# Mutating a helical minibinder against VP5

A phenylalanine on a short helix stands out in this site on VP5, a protein from the Microviridae. Around it lie valines and leucines, a neighbouring helix, a strand and an extended tail.

Target sequence: MMLGVYSVKDTAVNAFLTPFFARTDAEAVRSFSDACMDTKHQFAMHARDYELYRIGTFHDVNGELDTHLGFLVSALSFQVTASVGPEQ

Starting binder, 89 residues: SKEVIKEAKKLIKLAKKLAREARRKLAKGKADEDIVDLIEKFLKILIKKIKKYLKYYKEGKISEKTFRRKIEMFKEIRKSFGRLLEANQ

Predicted complex (target, then binder):
Amino acid sequence: MMLGVYSVKDTAVNAFLTPFFARTDAEAVRSFSDACMDTKHQFAMHARDYELYRIGTFHDVNGELDTHLGFLVSALSFQVTASVGPEQ
Amino acid sequence: SKEVIKEAKKLIKLAKKLAREARRKLAKGKADEDIVDLIEKFLKILIKKIKKYLKYYKEGKISEKTFRRKIEMFKEIRKSFGRLLEANQ
């Protein structure tokens, strides 16, 4: 079985947060989008600072980890649901 | 004034085009359905927001400075979804 390895980059400090596994990019993006839409979560509060990356693949049959850094989506993308007001 | 209105209308067209591109890639088996559904959902929301801010600007309810700031943010959002589509398996 192959698992994707993902991490959120905090661009304000130029560092990647603790990585996590997902079966697909879609699963990772969904989890990330949920955090970005939780208004009390740091990804929502500072959406311009957080970006989701795929950073590798883990192969559980032999324990190998392949690395590949690829941008997926910015937390800002999920801010379209913010309230609409004249000067908001 | 008329320039930023043109930019907003162009951005609406670009967002619609990206949503159609995502569906075409899915139809060709070149994209993940869950990713395409997510992109389409948020692009539809983006288009509604652009139209709403354009209406507010035309009605004088927001300044040109505020409207330009929102349009720039919406451009960034569309670009991010474009990158997500290109990264999609």
């Amino acid at each position: 079985m192959m698992l994707g390895v993902y991490s959120v980059k905090d661009t304000a400090v130029n560092a990647f947060l603790t990585p996590f596994f997902a079966r697909t990019d879609a699963e990772a993006v969904r989890s990330f989008s949920d955090a970005c839409m939780d208004t009390k979560h740091q990804f929502a509060m500072h959406a311009r600072d957080y970006e989701l990356y795929r950073i590798g693949t883990f192969h559980d049959v032999n324990g190998e980890l392949d690395t590949h850094l690829g941008f997926l989506v910015s937390a800002l993308s999920f801010q379209v649901t913010a309230s609409v007001g004249p000067e908001q | 004034s008329k320039e930023v209105i043109k930019e907003a209308k162009k951005l609406i067209k670009l967002a619609k085009k990206l949503a159609r591109e995502a569906r075409r890639k899915l139809a060709k088996g070149k994209a993940d359905e869950d990713i395409v559904d997510l992109i389409e959902k948020f692009l539809k929301i983006l288009i509604k927001k652009i139209k709403k801010y354009l209406k507010y600007y035309k009605e004088g309810k927001i300044s040109e400075k505020t409207f330009r700031r929102k349009i720039e943010m919406f451009k960034e959002i569309r670009k991010s979804f474009g990158r997500l589509l290109e990264a999609n398996q």

The binder's second and third helices flank that residue, target Phe78, while the loop between them meets the tail. Each trial mutates the incumbent, the best binder so far. All structures and binding changes here come from computation, and none is an experimental observation.

## Trial 1

The mutations are leucine 46 to arginine and arginine 83 to histidine. Leu46, on helix 2, rests against target Val80, and Arg83, on helix 3, against target Phe71. The pair comes out far behind in the prediction. No reliable bound arrangement emerges. A charge beside Val80 is a plausible cause, though neither mutation is isolated.

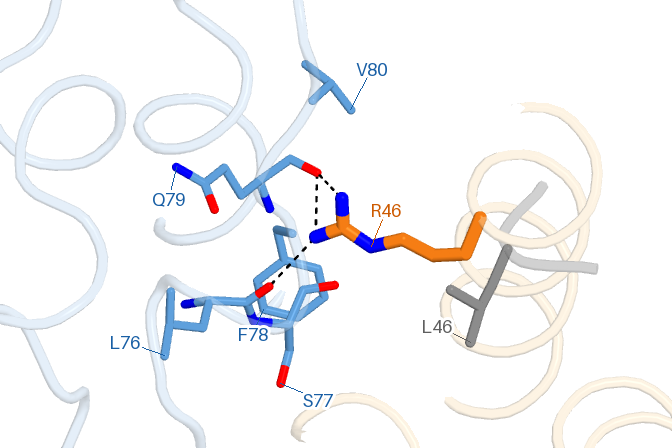
Leucine 46 to arginine near target Leu76 to Val80, with the old side chain gray, the new one orange and target residues blue. Throughout, dashed lines are the polar contacts of just the one model drawn; the description keeps to bonds found in a majority of the models.

## Trial 2

On helix 3, serine 80 goes to methionine and arginine 83 to phenylalanine. Ser80 hydrogen-bonds to target Ser77 and the Ser74 backbone, and Arg83 touches target Phe71. Together they are expected to hurt. Both new side chains reach Phe71, and Met80 also touches Ser74, but its hydrocarbon contacts may not repay the lost hydrogen bonds.

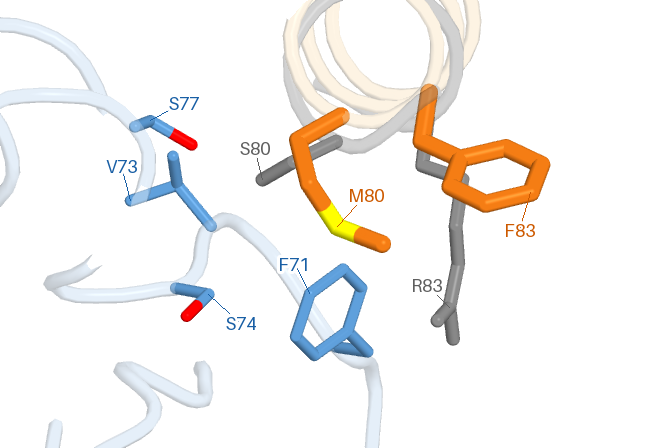
Serine 80 to methionine and arginine 83 to phenylalanine, with target Phe71, Val73, Ser74 and Ser77.

## Trial 3

This trial changes lysine 61 to tyrosine and phenylalanine 81 to valine. Lys61, in the loop, grazes target Pro86 and Glu87, while Phe81 lies against target Ser77 and Phe78. The prediction puts this variant well behind. Tyr61 finds no lasting partner, and Val81 keeps Ser77 but misses Phe78. Losing the contact between aromatic rings probably contributes.

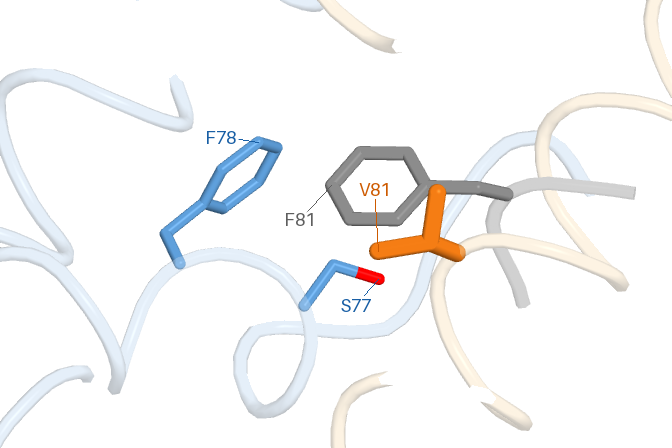
Phenylalanine 81 to valine, with target Ser77 and Phe78.

## Trial 4

The mutation is leucine 84 to aspartate, where helix 3 nestles against target Val29, Leu72 and Val73. It is expected to hurt badly. Asp84 hydrogen-bonds to Ser77 and the Ser74 backbone of the target but keeps only Val73 of its old partners. Stripping water from a carboxylate in this hydrophobic patch likely costs more than those bonds return.

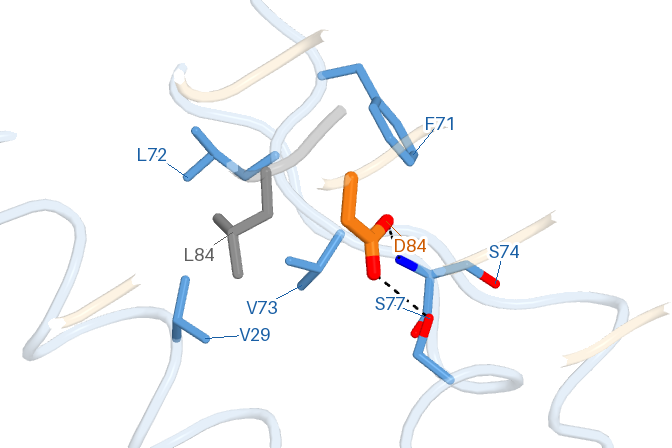
Leucine 84 to aspartate, with target Val29, Phe71 to Ser74, and Ser77.

## Trial 5

On helix 2, lysine 52 goes to glutamine. The lysine only brushes target Val84. This variant comes out ahead in the prediction and becomes the incumbent. Gln52 is just as marginal, so its own contacts do not explain the gain. Elsewhere, binder Asp34 and Ile35 pick up target Ala26 and Asp25, while Leu38 loses target Phe78 and Phe42 loses target Val80.

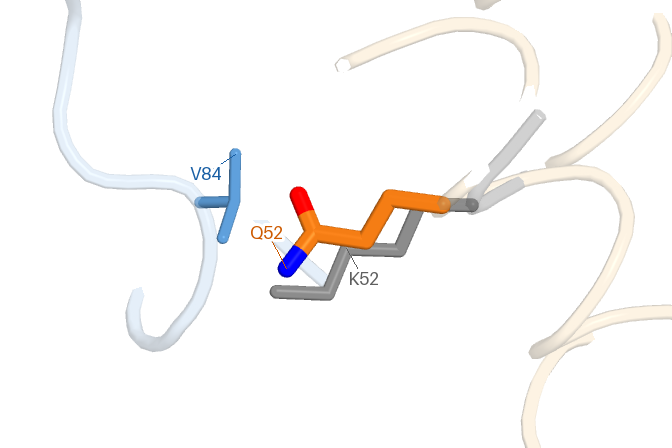
Lysine 52 to glutamine, with target Val84.

## Trial 6

Next is phenylalanine 42 to isoleucine. The ring, on helix 2, spans target Met37, Phe78 and Thr81. The mutant falls far behind in the prediction. Ile42 retains only Phe78, and binder Lys49 loses its hydrogen bond to the target Ala82 backbone. Isoleucine is hydrophobic too, but it seems too short to bridge both target helices.

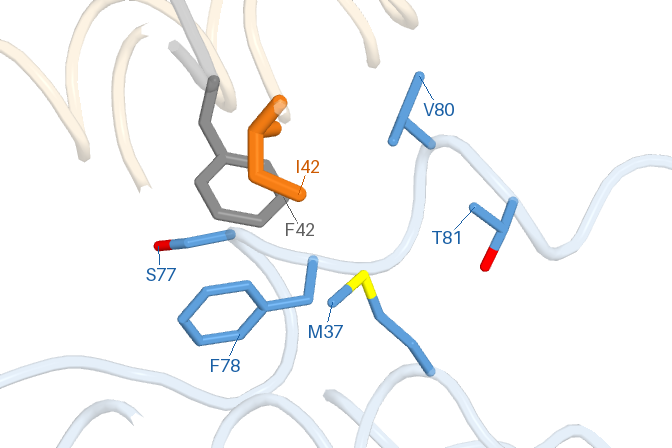
Phenylalanine 42 to isoleucine, with target Met37, Phe78 and Thr81.

## Trial 7

Here the mutation is leucine 46 to threonine, at the contact with target Val80. It is expected to hurt considerably. The shorter, more polar Thr46 scarcely reaches the valine. Together with trial 1, this suggests that the position needs a hydrophobic side chain with leucine's reach.

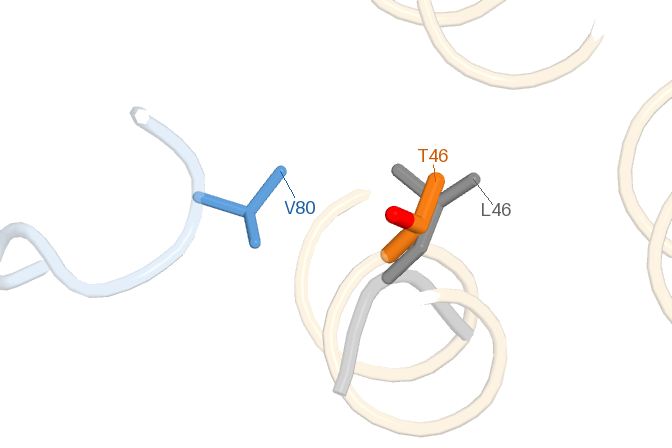
Leucine 46 to threonine, with target Val80.

## Trial 8

Lysine 49 to methionine accompanies glutamine 52 to tryptophan. Lys49 touches target Val80 and Val84 and hydrogen-bonds to the Ala82 backbone, while Gln52 skims Val84. In the prediction, the pair trails by a wide margin. Met49 keeps both valines and adds target Ser83, and Trp52 reaches target Pro86. Methionine cannot donate lysine's hydrogen bond, which may matter, although the tryptophan could also be responsible.

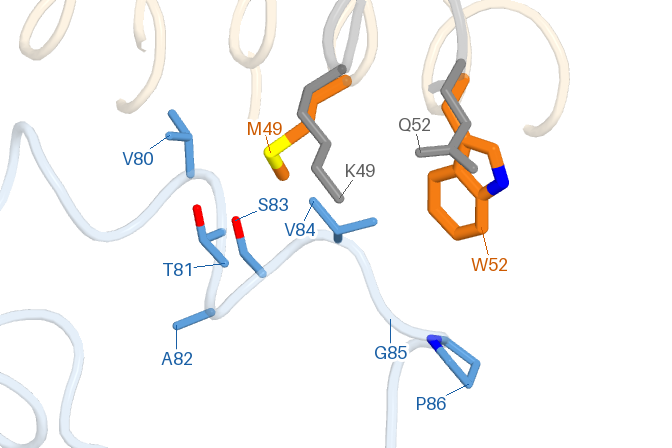
Lysine 49 to methionine and glutamine 52 to tryptophan, with target Val80 to Pro86.

## Trial 9

The mutations are leucine 38 to tyrosine and glutamine 52 to aspartate. These helix 2 residues touch target Val29 and, faintly, Val84, respectively. The variant comes out behind in the prediction. Tyr38 adds target Phe78 and a hydrogen bond to target Ser33, but binder Leu84 loses Val29, and Asp52 has no lasting contact. The ring may crowd its neighbours, or aspartate may weaken the helix.

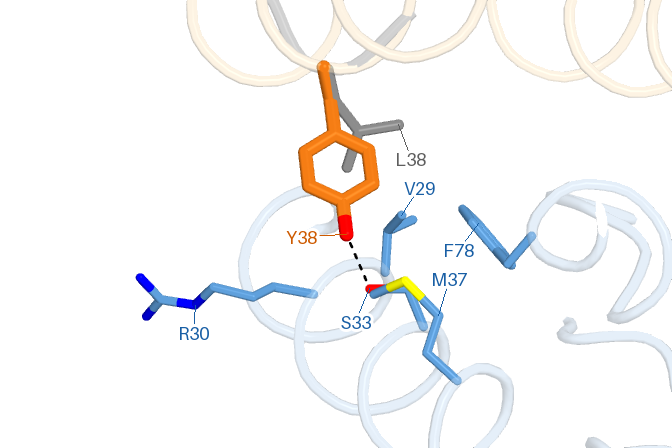
Leucine 38 to tyrosine, with target Val29, Ser33 and Phe78.

## Trial 10

This trial pairs tyrosine 53 to asparagine with alanine 87 to valine. Tyr53 grazes target Val84, and Ala87, late in helix 3, grazes target Phe71 and Leu72. A large setback is predicted. The replacements make the same faint contacts, which explains little. Both are poorer helix formers, so the cost may lie within the binder.

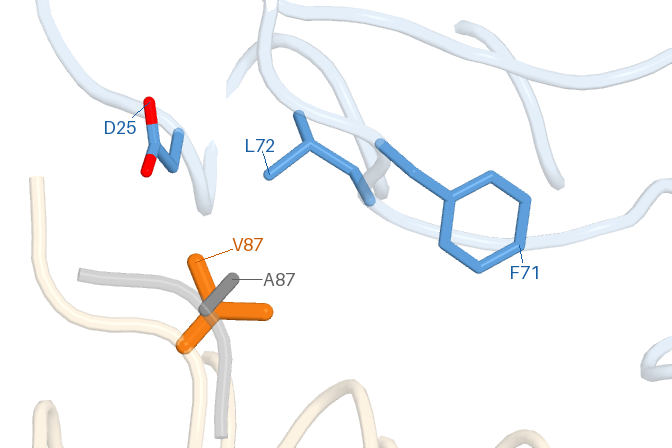
Alanine 87 to valine, with target Asp25, Phe71 and Leu72.

## Trial 11

Tyrosine 53 goes to methionine, and asparagine 88 to tryptophan. Tyr53 skims target Val84, and Asn88, ending helix 3, has no steady partner. The combination is expected to hurt greatly. Met53 meets Val84 and Trp88 meets target Asp25 and Ala26, but binder Lys49 loses its bond to target Ala82, and Phe42 loses target Thr81. The new contacts may come at the expense of established ones.

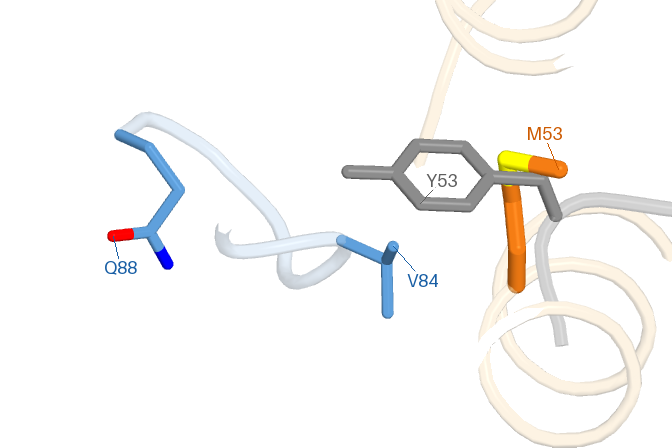
Tyrosine 53 to methionine, with target Val84 and Gln88.

## Trial 12

Leucine 38 to glutamate comes with arginine 83 to tyrosine. The old residues lie against target Val29 and Phe71, respectively. The prediction leaves this pair far behind. Tyr83 keeps Phe71, while Glu38 trades Val29 for a hydrogen bond to target Ser33. A charge probably suits this hydrophobic spot poorly, though every variant replacing Arg83 has also lost ground.

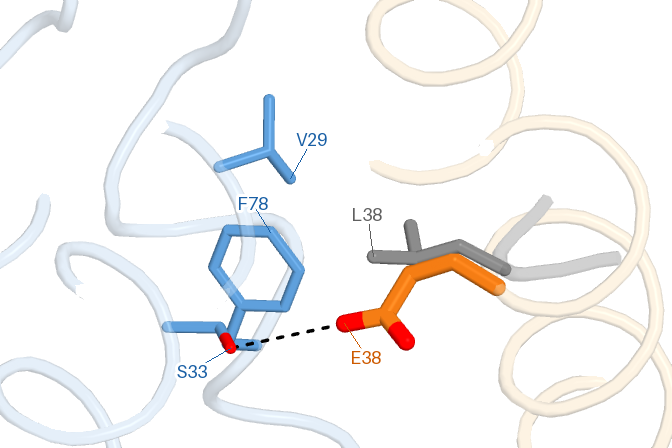
Leucine 38 to glutamate, with target Val29, Ser33 and Phe78.

## Trial 13

On helix 2, leucine 38 goes to isoleucine and lysine 41 to glycine. Leu38 touches target Val29, and Lys41 has no lasting target contact. The pair is expected to help and becomes the incumbent. Ile38 covers target Ala26 as well as Val29, Gly41 stays clear, and binder Asn88 gains a hydrogen bond to target Asp25. A compact branched side chain may fit better here, though glycine's share is unknown.

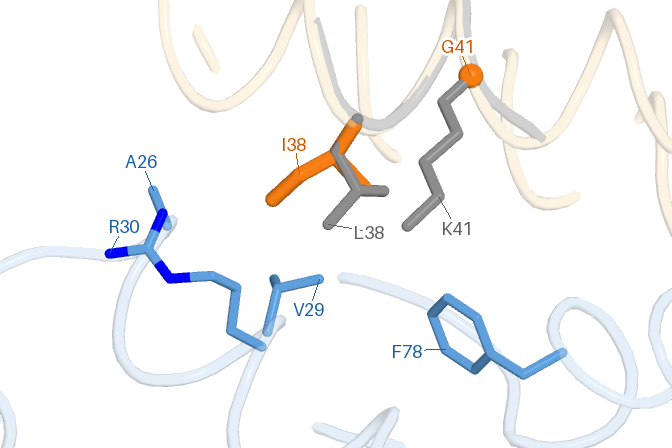
Leucine 38 to isoleucine and lysine 41 to glycine, with target Ala26, Val29, Arg30 and Phe78.

## Trial 14

The mutations are lysine 25 to alanine and serine 80 to asparagine. Lys25, on helix 1, has no steady target partner, while Ser80 bonds to target Ser77 and the Ser74 backbone. The variant comes out ahead in the prediction, and both mutations carry forward. Unlike the earlier methionine, Asn80 keeps the Ser77 bond, though it too loses Ser74. Ala25 makes no contact but may steady its helix. The contacts alone do not explain the gain.

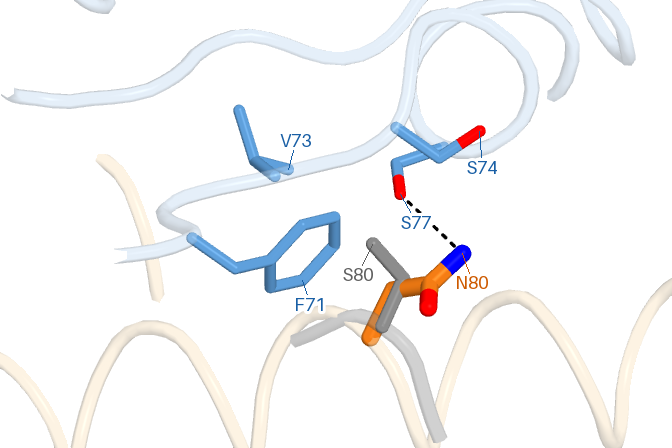
Serine 80 to asparagine, with target Phe71, Val73, Ser74 and Ser77.

## Trial 15

This trial combines glutamate 33 to lysine with tyrosine 56 to phenylalanine. Glu33 has no lasting target contact, and Tyr56 lies against target Pro86. The pair is expected to hurt. Lys33 stays unengaged, and Phe56 shifts to target Val84. Binder Tyr53 loses Pro86, and Ile62 and Arg69 lose target Glu87, suggesting that the tail settles in a less favorable position.

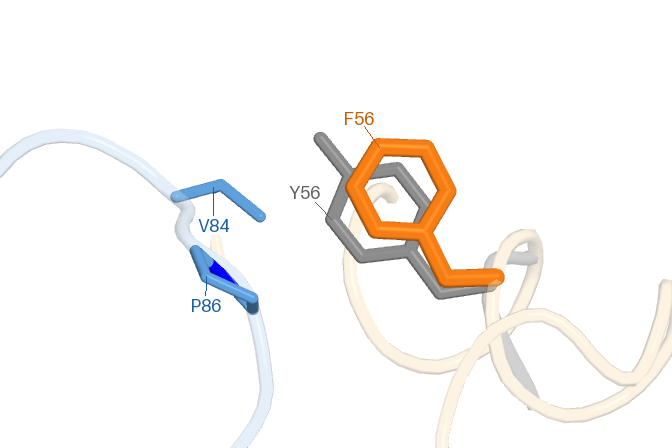
Tyrosine 56 to phenylalanine, with target Val84 and Pro86.

## Trial 16

Lysine 16 goes to glutamate, and threonine 66 to lysine. Lys16, on helix 1, has no steady target partner, while Thr66, on helix 3, touches and hydrogen-bonds to target Glu87. The prediction places the variant behind. Glu16 remains unengaged, and Lys66 bonds to the target backbone at Pro86 and Glu87. Binder Ile62 and Ser63 lose Glu87, so the longer side chain may displace the tail.

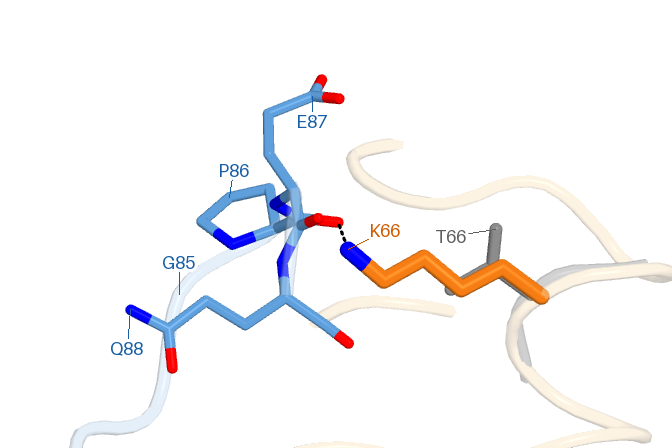
Threonine 66 to lysine, with target Gly85 to Gln88.

## What the target asks of a binder

The best design is the incumbent from trial 14: SKEVIKEAKKLIKLAKKLAREARRALAKGKADEDIVDIIEGFLKILIKKIKQYLKYYKEGKISEKTFRRKIEMFKEIRKNFGRLLEANQ

It carries Ala25, Ile38, Gly41, Gln52 and Asn80, and comes out far ahead of the start in the prediction, with a confidently modelled interface.

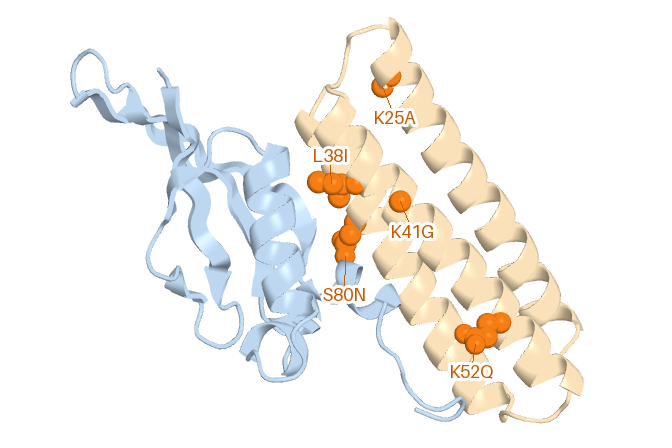
The final complex, with the target pale blue, the binder pale orange and side chains that differ from the start as orange spheres.

The predictions favor a well-filled hydrophobic core. Single mutations give the firmest evidence: binder Phe42 spans target Met37, Phe78 and Thr81, Leu46 covers target Val80, and Leu84 fills the patch at target Val29, Leu72 and Val73. Paired mutations also support an aromatic residue at binder position 81 and a compact hydrophobic one at 38.

Around that core, the favored binder keeps Lys49 bonded to the target Ala82 backbone, a small polar residue at 80 for target Ser77, and Arg83 against target Phe71. Tyr53 and Tyr56 hold target Pro86, and Thr66 bonds to target Glu87. Neutral glutamine is preferred to lysine at 52.

The predictions argue against shrinking the core side chains or placing charges among them. They also discourage adding bulk at the edges merely to gain contacts, since those variants generally give up established interactions and fall behind.